Target, a tail terminator protein from Pseudomonadota: MPIDMQSEIIAEVIARLAVVESFGGLVSEDSVLRVIDAEDTEGLPDDFIVIQPGGVEELERAAGGGSVRERVTFNITAITRRRGFAPQLRAARLGIKAALPGPKGGLATQGVQVVAFLPETPMPPTEGRRWACHVMPLQVTYVQPLK

Starting design, a 94-residue minibinder: GFKNKNVRLIIRYTDGRPTIISGETIIDTMRENGVSDKEIEDTLSFMKKDYPDPESDDPNDVSFPVPKSIVPPEIILDIFLFFALDDYRRAARQ

Co-folded model of the target and the binder:
Amino acid sequence: MPIDMQSEIIAEVIARLAVVESFGGLVSEDSVLRVIDAEDTEGLPDDFIVIQPGGVEELERAAGGGSVRERVTFNITAITRRRGFAPQLRAARLGIKAALPGPKGGLATQGVQVVAFLPETPMPPTEGRRWACHVMPLQVTYVQPLK
Amino acid sequence: GFKNKNVRLIIRYTDGRPTIISGETIIDTMRENGVSDKEIEDTLSFMKKDYPDPESDDPNDVSFPVPKSIVPPEIILDIFLFFALDDYRRAARQ
Repeated sequence: MPIDMQSEIIAEVIARLAVVESFGGLVSEDSVLRVIDAEDTEGLPDDFIVIQPGGVEELERAAGGGSVRERVTFNITAITRRRGFAPQLRAARLGIKAALPGPKGGLATQGVQVVAFLPETPMPPTEGRRWACHVMPLQVTYVQPLK
Repeated sequence: GFKNKNVRLIIRYTDGRPTIISGETIIDTMRENGVSDKEIEDTLSFMKKDYPDPESDDPNDVSFPVPKSIVPPEIILDIFLFFALDDYRRAARQ
């Protein structure tokens, strides 16, 4: 079986995001809805990160058929229920960017070529809501072996 | 069935066209994530109260504004349902 580049990349991204102050205490590769305990959201930390897969795009195939160059988007969502959500989410976004620095996001995974954040989407709580979040799509270009 | 199966979520992207998500998709998504049918029904009722679409006269239309269409609708749906379910559970605890 060829190495699963997406799995290697997401594992390293999770490890790096675990150091983000407060928010790194829970970094889940799952849906936001699945993170909610079936019985009680009160058991969740006040600040956490969820990473969800986005689109995968094949960019080109190697002539010999041994690899493809792909691009995946991982949607990183910082979520908070703290009353001061705006400064909290500003700190989260900065911490997330700092944890994934440079043109390859600080990733050591062999075959990663480019890492970039796509435009961010803040979603403050509406009236009467306690959760706010900030969505940061992370685009990763990499070579996927096929053999 | 569900009394509020005709609810529609209208994701209102500032930089793109709205995306409409059917009540069937909403129900299926919550059920797939382990939400009981009773909680699904109650959550549908609460979202009509809590997230009415200001641009529609239809009480079945709920909306969620999103500035960037680069965030796919399935991500937005997941976040929206997390908010809506939390609202229902907090109210039910009272």

The site on the target combined a nonpolar surface (Val32, Leu33, Ile36, Met123, Trp131, Cys133) with polar and charged residues, including Thr41, Gln52, Arg129 and Arg130. The binder laid its third helix across it, with further contacts from its other helices, third strand and loops. All structures and binding outcomes here were computed, and none was checked by experiment.

## Round 1: T19V, T29V, D50E

In the binder's second helix, Asp50 formed a salt bridge with target Arg129. Binder Thr29 grazed target Leu33, and Thr19 made no stable contact. With T19V, T29V and D50E introduced, the predicted verdict for binding was little change, so the starting sequence remained the working design.

Glu50 let go of Arg129, suggesting that this salt bridge was dispensable, although new packing by binder Phe83 on that arginine may have compensated.

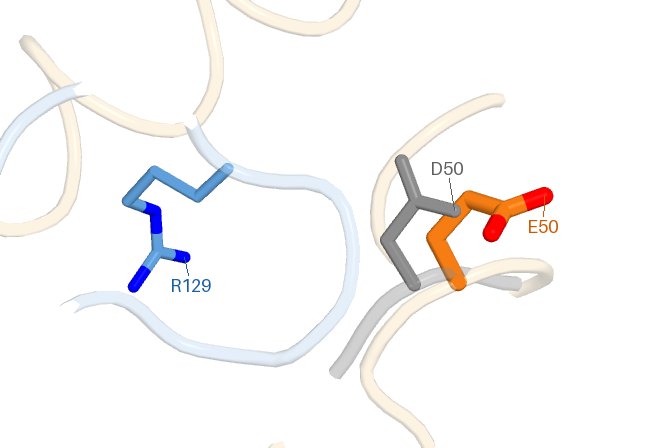
D50E beside target Arg129, with the old side chain gray, the new one orange and the target blue. In every panel, a dashed line is a polar contact in that particular model; the description keeps to bonds found in a majority of the models.

## Round 2: P72S, D86Q

Asp86, on the binder's third helix, hydrogen-bonded to target Thr41 and Trp131 and paired with Arg130. The binder's loop residue Pro72 brushed target Asn75. The modelled consequence of P72S and D86Q for complex formation was a loss, and both were dropped.

Gln86 rested against target Ile36, Thr41 and Trp131 without those polar bonds, while Ser72 made no lasting contact. Losing the bonds with nothing to replace them was the likely cost.

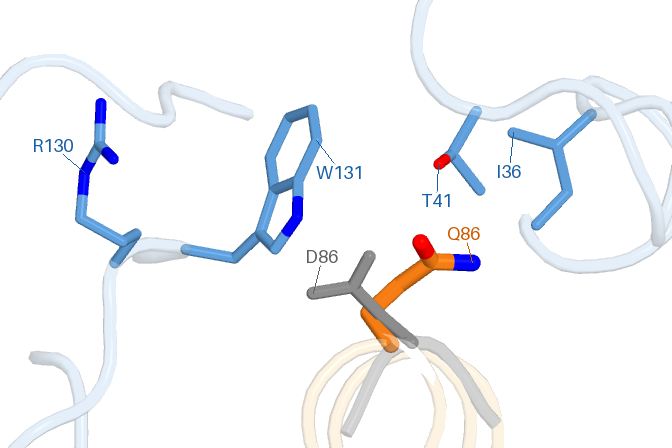
D86Q among target Ile36, Thr41, Arg130 and Trp131.

## Round 3: F2L, T43V, F83M

Binder Phe83, in the third helix, lay against target Trp131, whereas Phe2 and Thr43 had no regular partners. The model estimated that F2L, T43V and F83M boosted binding, and all three were kept.

Met83 still touched Trp131, binder Phe82 reached target Phe48, and binder Asn33 bonded to target Arg34, though some packing was lost elsewhere. A flexible methionine may have let the helix settle better, but its effect was not isolated.

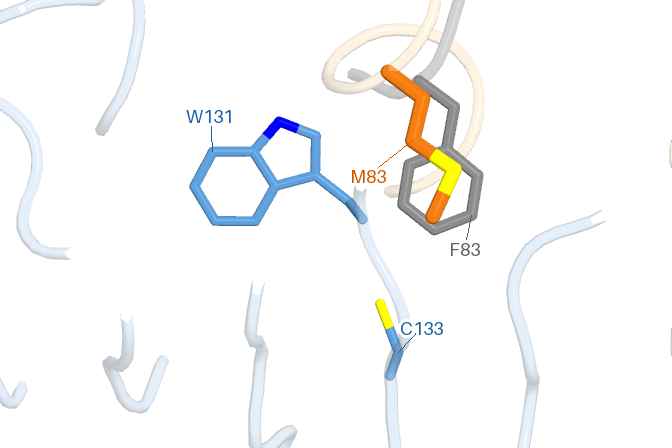
F83M beside target Trp131 and Cys133.

## Round 4: P65F, F82Y

Binder Phe82 projected from the third helix into a target pocket of Val32, Ile36, Leu44, Phe48 and Trp131. Pro65, on the binder's third strand, met target Thr126. When P65F and F82Y went in, the computed verdict was weaker binding, and neither was retained.

Tyr82 stayed in the pocket but lost Trp131, and Phe65 lost Thr126. A hydroxyl is costly to bury among nonpolar groups, although either mutation could have been responsible.

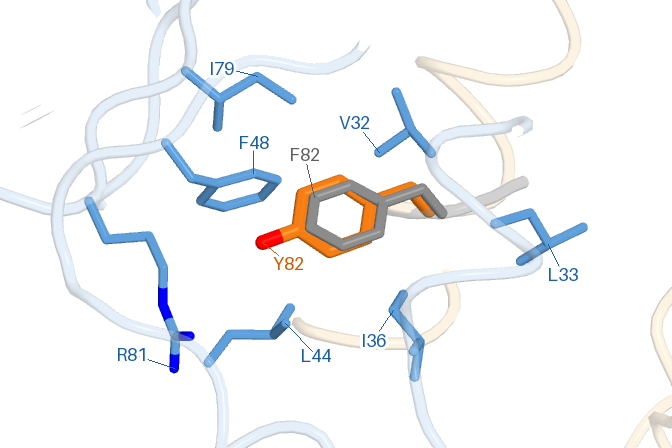
F82Y among target Val32, Leu33, Ile36, Leu44 and Phe48.

## Round 5: G34N, F82W

F82W enlarged the ring in that same pocket, while G34N replaced a binder loop glycine that skimmed target Asp37. For complex formation, the predicted result was a loss, leaving the working design unchanged.

Trp82 picked up target Leu33 and Ile79 but lost Leu44, and the binder loop beside target Thr121 rearranged its contacts. The bulkier ring may have altered how the binder sat.

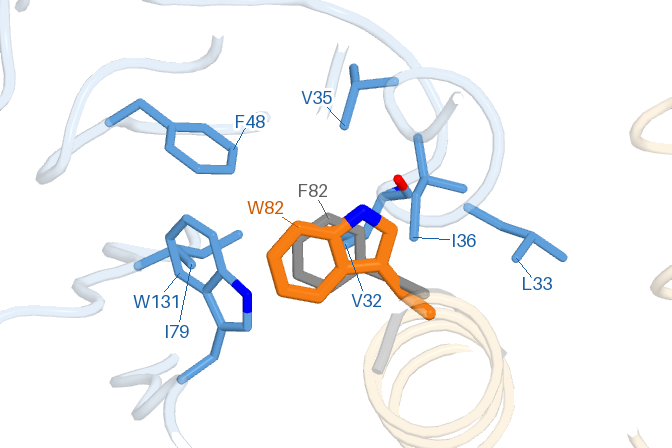
F82W among target Val32, Leu33, Ile36, Phe48, Ile79 and Trp131.

## Round 6: E32R, F82L

F82L put a smaller side chain in the pocket, and E32R reversed a first-helix charge that lightly touched target Arg34. By the model's estimate, the pair diminished binding, and it was discarded.

Leu82 reached only target Val32 and Ile36, so it probably underfilled the pocket. Binder Arg32 found no partner and may have been repelled by Arg34.

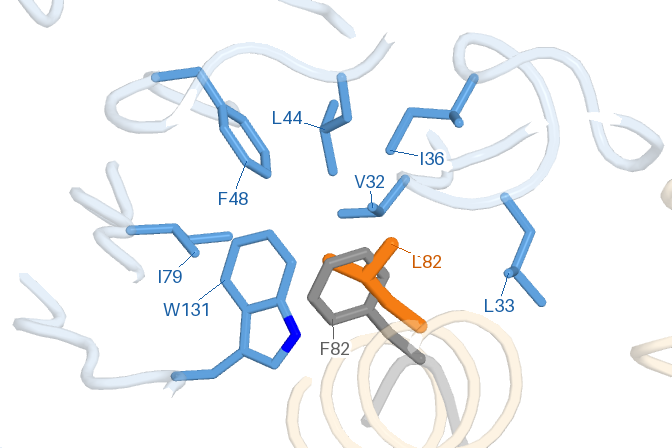
F82L among target Val32, Ile36, Leu44, Phe48 and Trp131.

## Round 7: I70E, L85Q, D86E

Binder Ile70 leaned on target Pro119, binder Leu85 covered target Ile36, and binder Asp86 bonded to target Arg130 and Trp131. With I70E, L85Q and D86E in place, the prediction was severely impaired binding, and the set was rejected.

Glu70 still met Pro119, but Gln85 left Ile36, and Glu86 merely lay against Trp131. Lost nonpolar cover and an acid too long for the original bonds were both plausible causes.

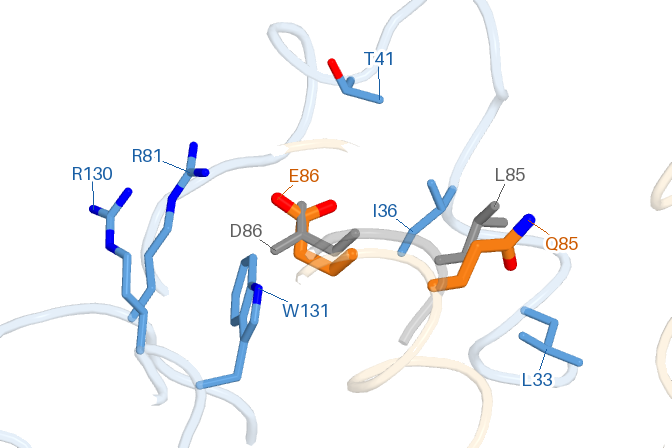
D86E and L85Q near target Leu33, Ile36, Arg130 and Trp131.

## Round 8: G1S, R90N

Arg90, late in the binder's third helix, pressed against the similarly charged target Arg130, while binder Gly1 had no settled contact. The computed consequence of G1S and R90N was a gain in complex formation, and both joined the working design.

Asn90 only brushed Arg130, and Ser1 remained unengaged. Relief of charge repulsion was the simplest explanation.

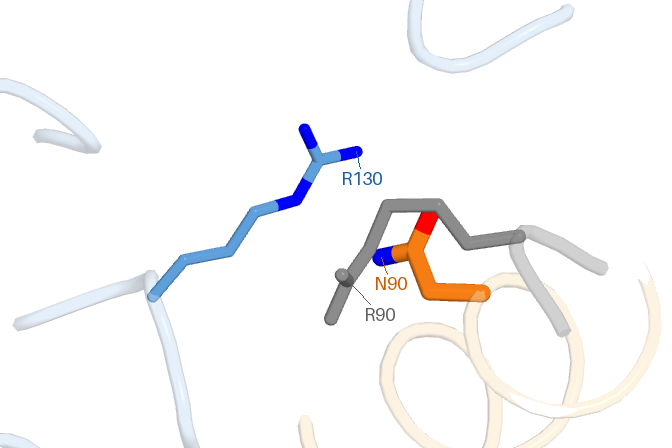
R90N beside target Arg130.

## Round 9: S69Q, L85W, R93Q

The binder's loop residue Ser69 hydrogen-bonded to target Thr121. On the third helix, Leu85 touched target Ile36 and Arg93 paired with target Asp40. The model estimated that S69Q, L85W and R93Q greatly diminished binding, so none was kept.

Gln69 and Gln93 both disengaged, while Trp85 retained Ile36 and added target Thr41. The lost polar bonds, the extra bulk or both may have been responsible.

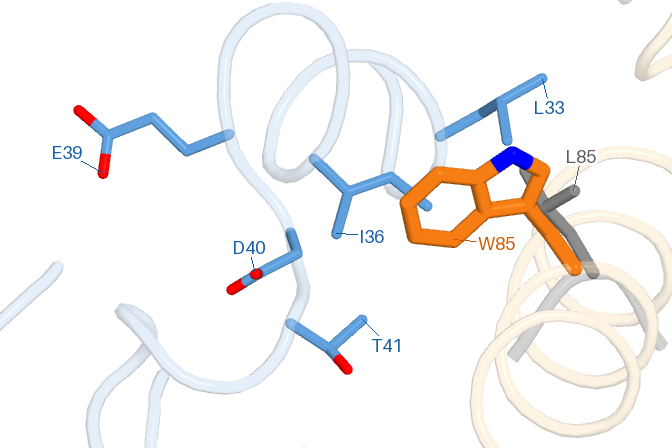
L85W near target Leu33, Ile36, Asp40 and Thr41.

## Round 10: T14S, D86A, N90D

Binder Asp86 still bonded to target Arg130 and Trp131, binder Asn90 grazed Arg130, and binder Thr14 had no stable partner. Once T14S, D86A and N90D were introduced, the predicted verdict was improved binding, and all were carried forward.

Ala86 sat against Trp131, while Asp90 hydrogen-bonded to target Thr41 and Trp131. The acid had effectively moved one helical turn, which may explain why removing Asp86 was tolerated here, unlike in rounds 2 and 7.

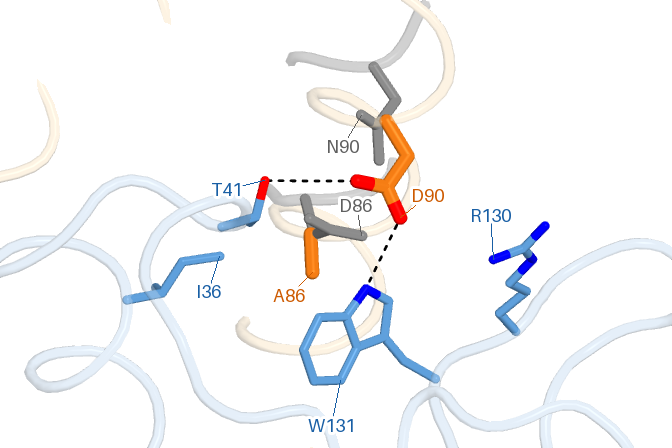
D86A and N90D among target Ile36, Thr41, Arg130 and Trp131.

## Round 11: N33Q, D78Y, L85Y

Asp78, on the binder's third helix, hydrogen-bonded to target Gln52 and the backbone of Val32 and Leu33. Binder Asn33 bonded to target Ser31, and binder Leu85 covered target Leu33 and Ile36. The modelled effect of N33Q, D78Y and L85Y on complex formation was a large loss, and they were dropped.

Gln33 kept Ser31 and Tyr85 kept Ile36, but Tyr78 lost the aspartate's hydrogen bonds. That was probably the main damage, since a bulky ring cannot mimic a compact carboxylate against backbone amides.

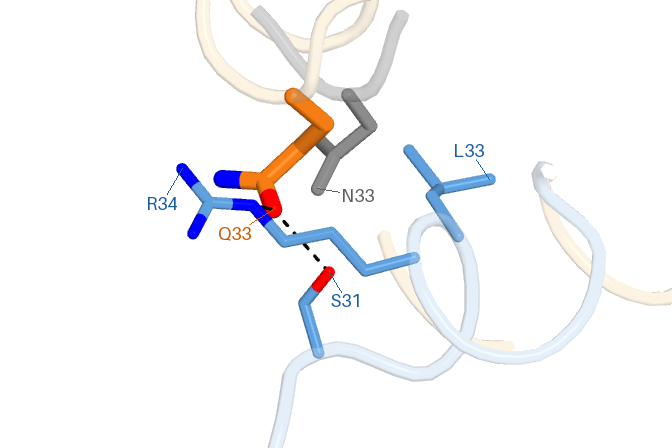
N33Q beside target Ser31, Leu33 and Arg34.

## Round 12: F46R, P67N, I75Q

Binder Phe46, Pro67 and Ile75 touched target Arg129, Pro122 and Gln52, respectively. The model estimated that F46R, P67N and I75Q left binding about the same, and the working design stood.

Gln75, early in the third helix, added hydrogen bonds to target Asn75 and the Pro53 backbone. Any benefit may have been cancelled by Arg46 facing a like charge and Asn67 loosening from Pro122.

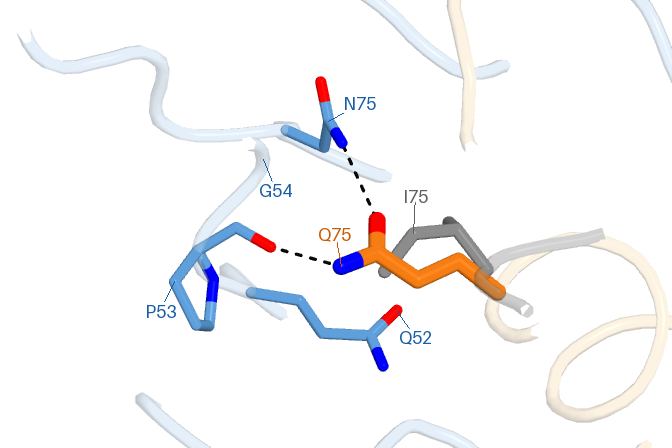
I75Q among target Gln52, Pro53, Gly54 and Asn75.

## Round 13: I79R, L85M, R93E

Ile79 of the binder's third helix nestled against target Val32, Met123 and Cys133. Further along, Leu85 covered target Leu33 and Ile36, and Arg93 bonded to target Thr41. With I79R, L85M and R93E, the computed verdict was far weaker binding, and the variant was set aside.

The binder could not be placed reliably, so no new contacts could be read. Forcing a charge into the nonpolar patch at binder position 79 was my main suspect.

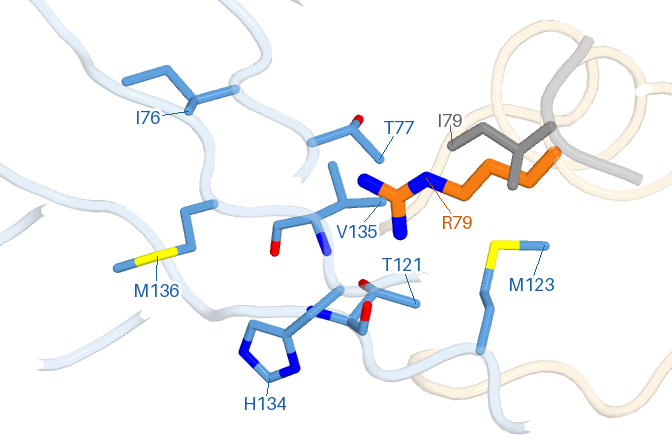
I79R, laid onto the earlier design's pose, near target Thr77, Thr121, Met123 and Val135.

## Round 14: V35Y, F46D, F64Y

Phe64, on the binder's third strand, lay against target Met123. Binder Phe46 touched target Arg129, and binder Val35 had no consistent contact. For complex formation, V35Y, F46D and F64Y made essentially no predicted difference, and they were not adopted.

Tyr64 kept Met123 and bonded to the target's Pro124 backbone, while Tyr35 bonded to that of Leu33. Asp46 scarcely reached Arg129, so lost packing may have offset those additions.

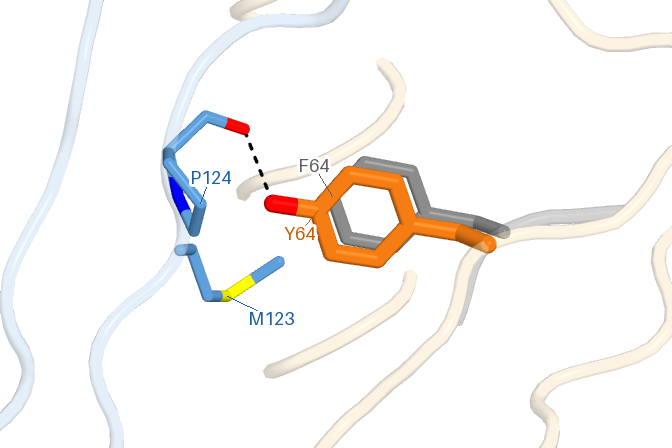
F64Y beside target Met123 and Pro124.

## Round 15: I76V, I79Q

Binder Ile76 and Ile79, a helical turn apart, both contacted target Met123. The model estimated that I76V and I79Q sharply diminished binding, and both were rejected.

No trustworthy bound arrangement emerged. As in round 13, a polar residue at binder position 79 probably suited the patch poorly, though shortening Ile76 could have contributed.

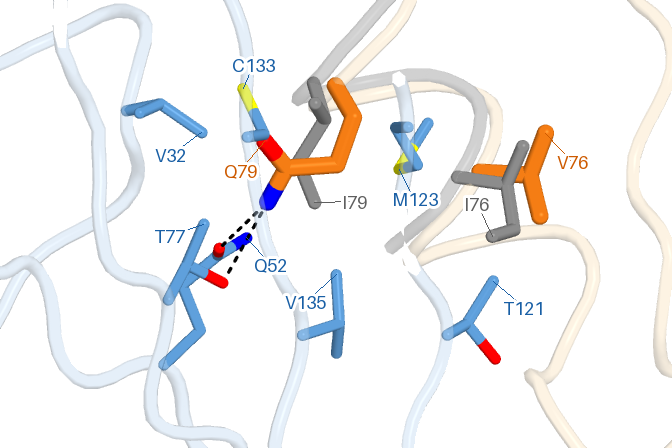
I79Q and I76V near target Val32, Met123, Cys133 and Val135.

## Round 16: I79L, M83N

Binder Ile79 and Met83 shared target Met123 and Cys133 at this stage. When I79L and M83N were introduced, the expected result was impaired binding, so the working design stayed.

Leu79 kept both partners but traded target Val32 for Thr77, and Asn83 only skimmed target Trp131 and Cys133. The short, polar asparagine likely left this surface poorly covered, although leucine's different shape may also have mattered.

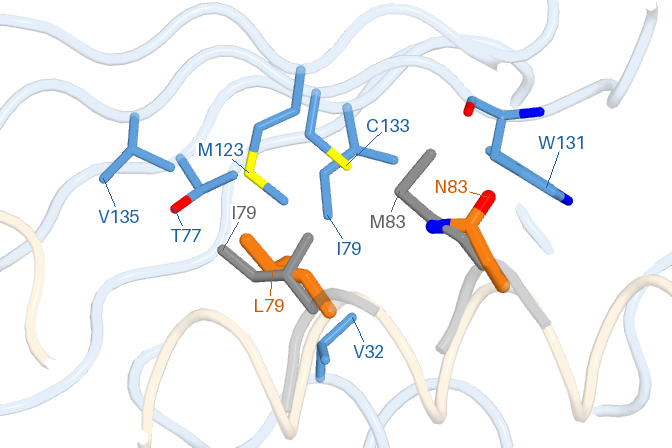
I79L and M83N among target Val32, Thr77, Met123, Trp131 and Cys133.

## Round 17: E32Y, N33W, F82V

Binder Phe82 filled its nonpolar pocket, while in the first helix Asn33 bonded to target Ser31 and Glu32 grazed target Arg34. The predicted consequence of E32Y, N33W and F82V was a heavy loss in complex formation, and none was retained.

The binder's position was too uncertain to assign contacts. Valine probably left the pocket emptier than leucine had, and the two new aromatic residues may have added crowding.

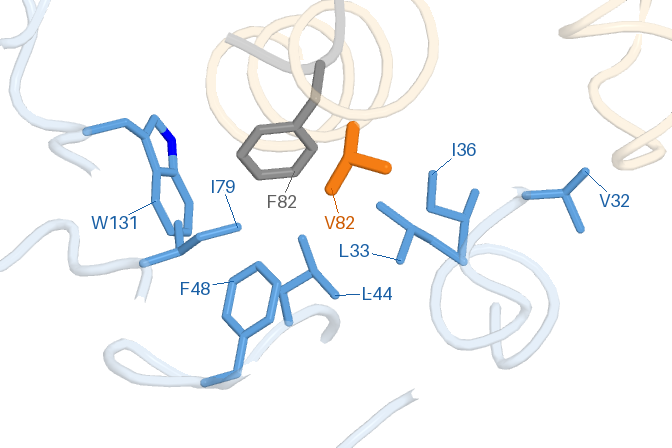
F82V among target Val32, Ile36, Leu44, Phe48 and Trp131.

## Round 18: F64Y, F80I

Binder Phe64 rested on target Met123, which Phe80 of the third helix hardly reached. The model estimated that F64Y and F80I boosted binding, and both were kept.

Ile80 settled against Met123 and Tyr64 again bonded to the target's Pro124 backbone, although binder Asp78 lost its bond to target Gln52. Fuller cover of Met123 probably helped, but F64Y had different companions in round 14, so neither mutation could take sole credit.

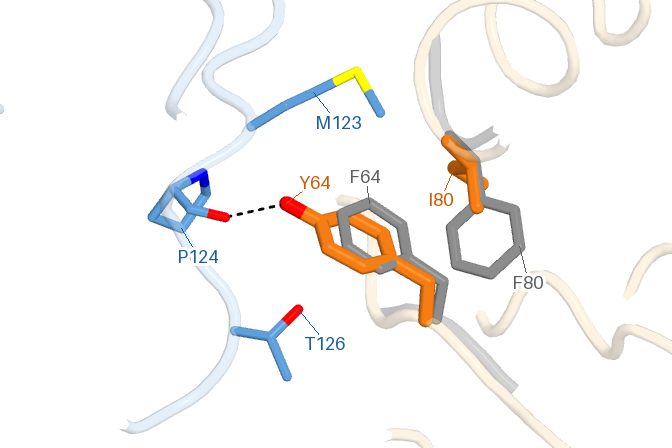
F64Y and F80I beside target Met123, Pro124 and Thr126.

## The resulting design and what the target wanted

The best design came from round 18 and was predicted to bind far better than the start. It carried G1S, F2L, T14S, T43V, F64Y, F80I, F83M, D86A and R90D.

Final sequence: SLKNKNVRLIIRYSDGRPTIISGETIIDTMRENGVSDKEIEDVLSFMKKDYPDPESDDPNDVSYPVPKSIVPPEIILDIILFMALADYRDAARQ

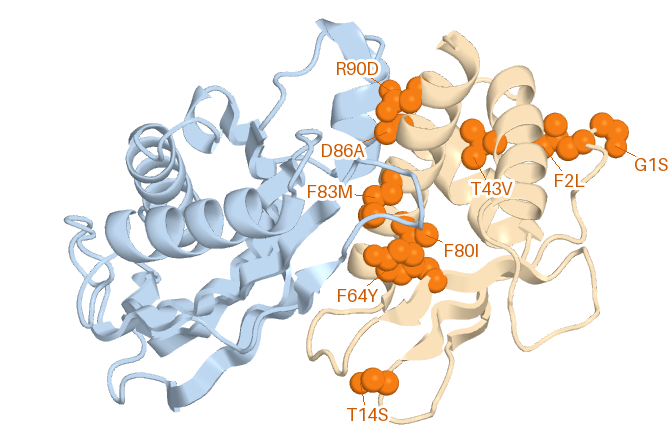
The whole final complex, with the target pale blue, the binder pale orange and side chains that differ from the start as orange spheres.

The predictions favored a nonpolar face on the binder's third helix: Phe82 in the pocket by target Val32, Ile36, Phe48 and Trp131; binder Ile76, Ile79, Ile80 and Met83 over target Met123 and Cys133; and binder Leu85 on target Ile36. Around that core, they favored well-placed hydrogen bonds, with binder Asp78 and Tyr64 reaching the target backbone and binder Ser69 reaching target Thr121. Near target Trp131, the preferred binder combination was a small Ala86 with a short acid, Asp90.

The predictions disfavored variants with polar residues at binder positions 79 or 83, tyrosine at 78, glutamine or glutamate at 86, any tested replacement of Phe82 or Leu85, or arginine at 90 beside target Arg130. Extra hydrogen bonds did not reliably help when packing was lost elsewhere. Because every round combined mutations, these preferences for individual positions remained inferences.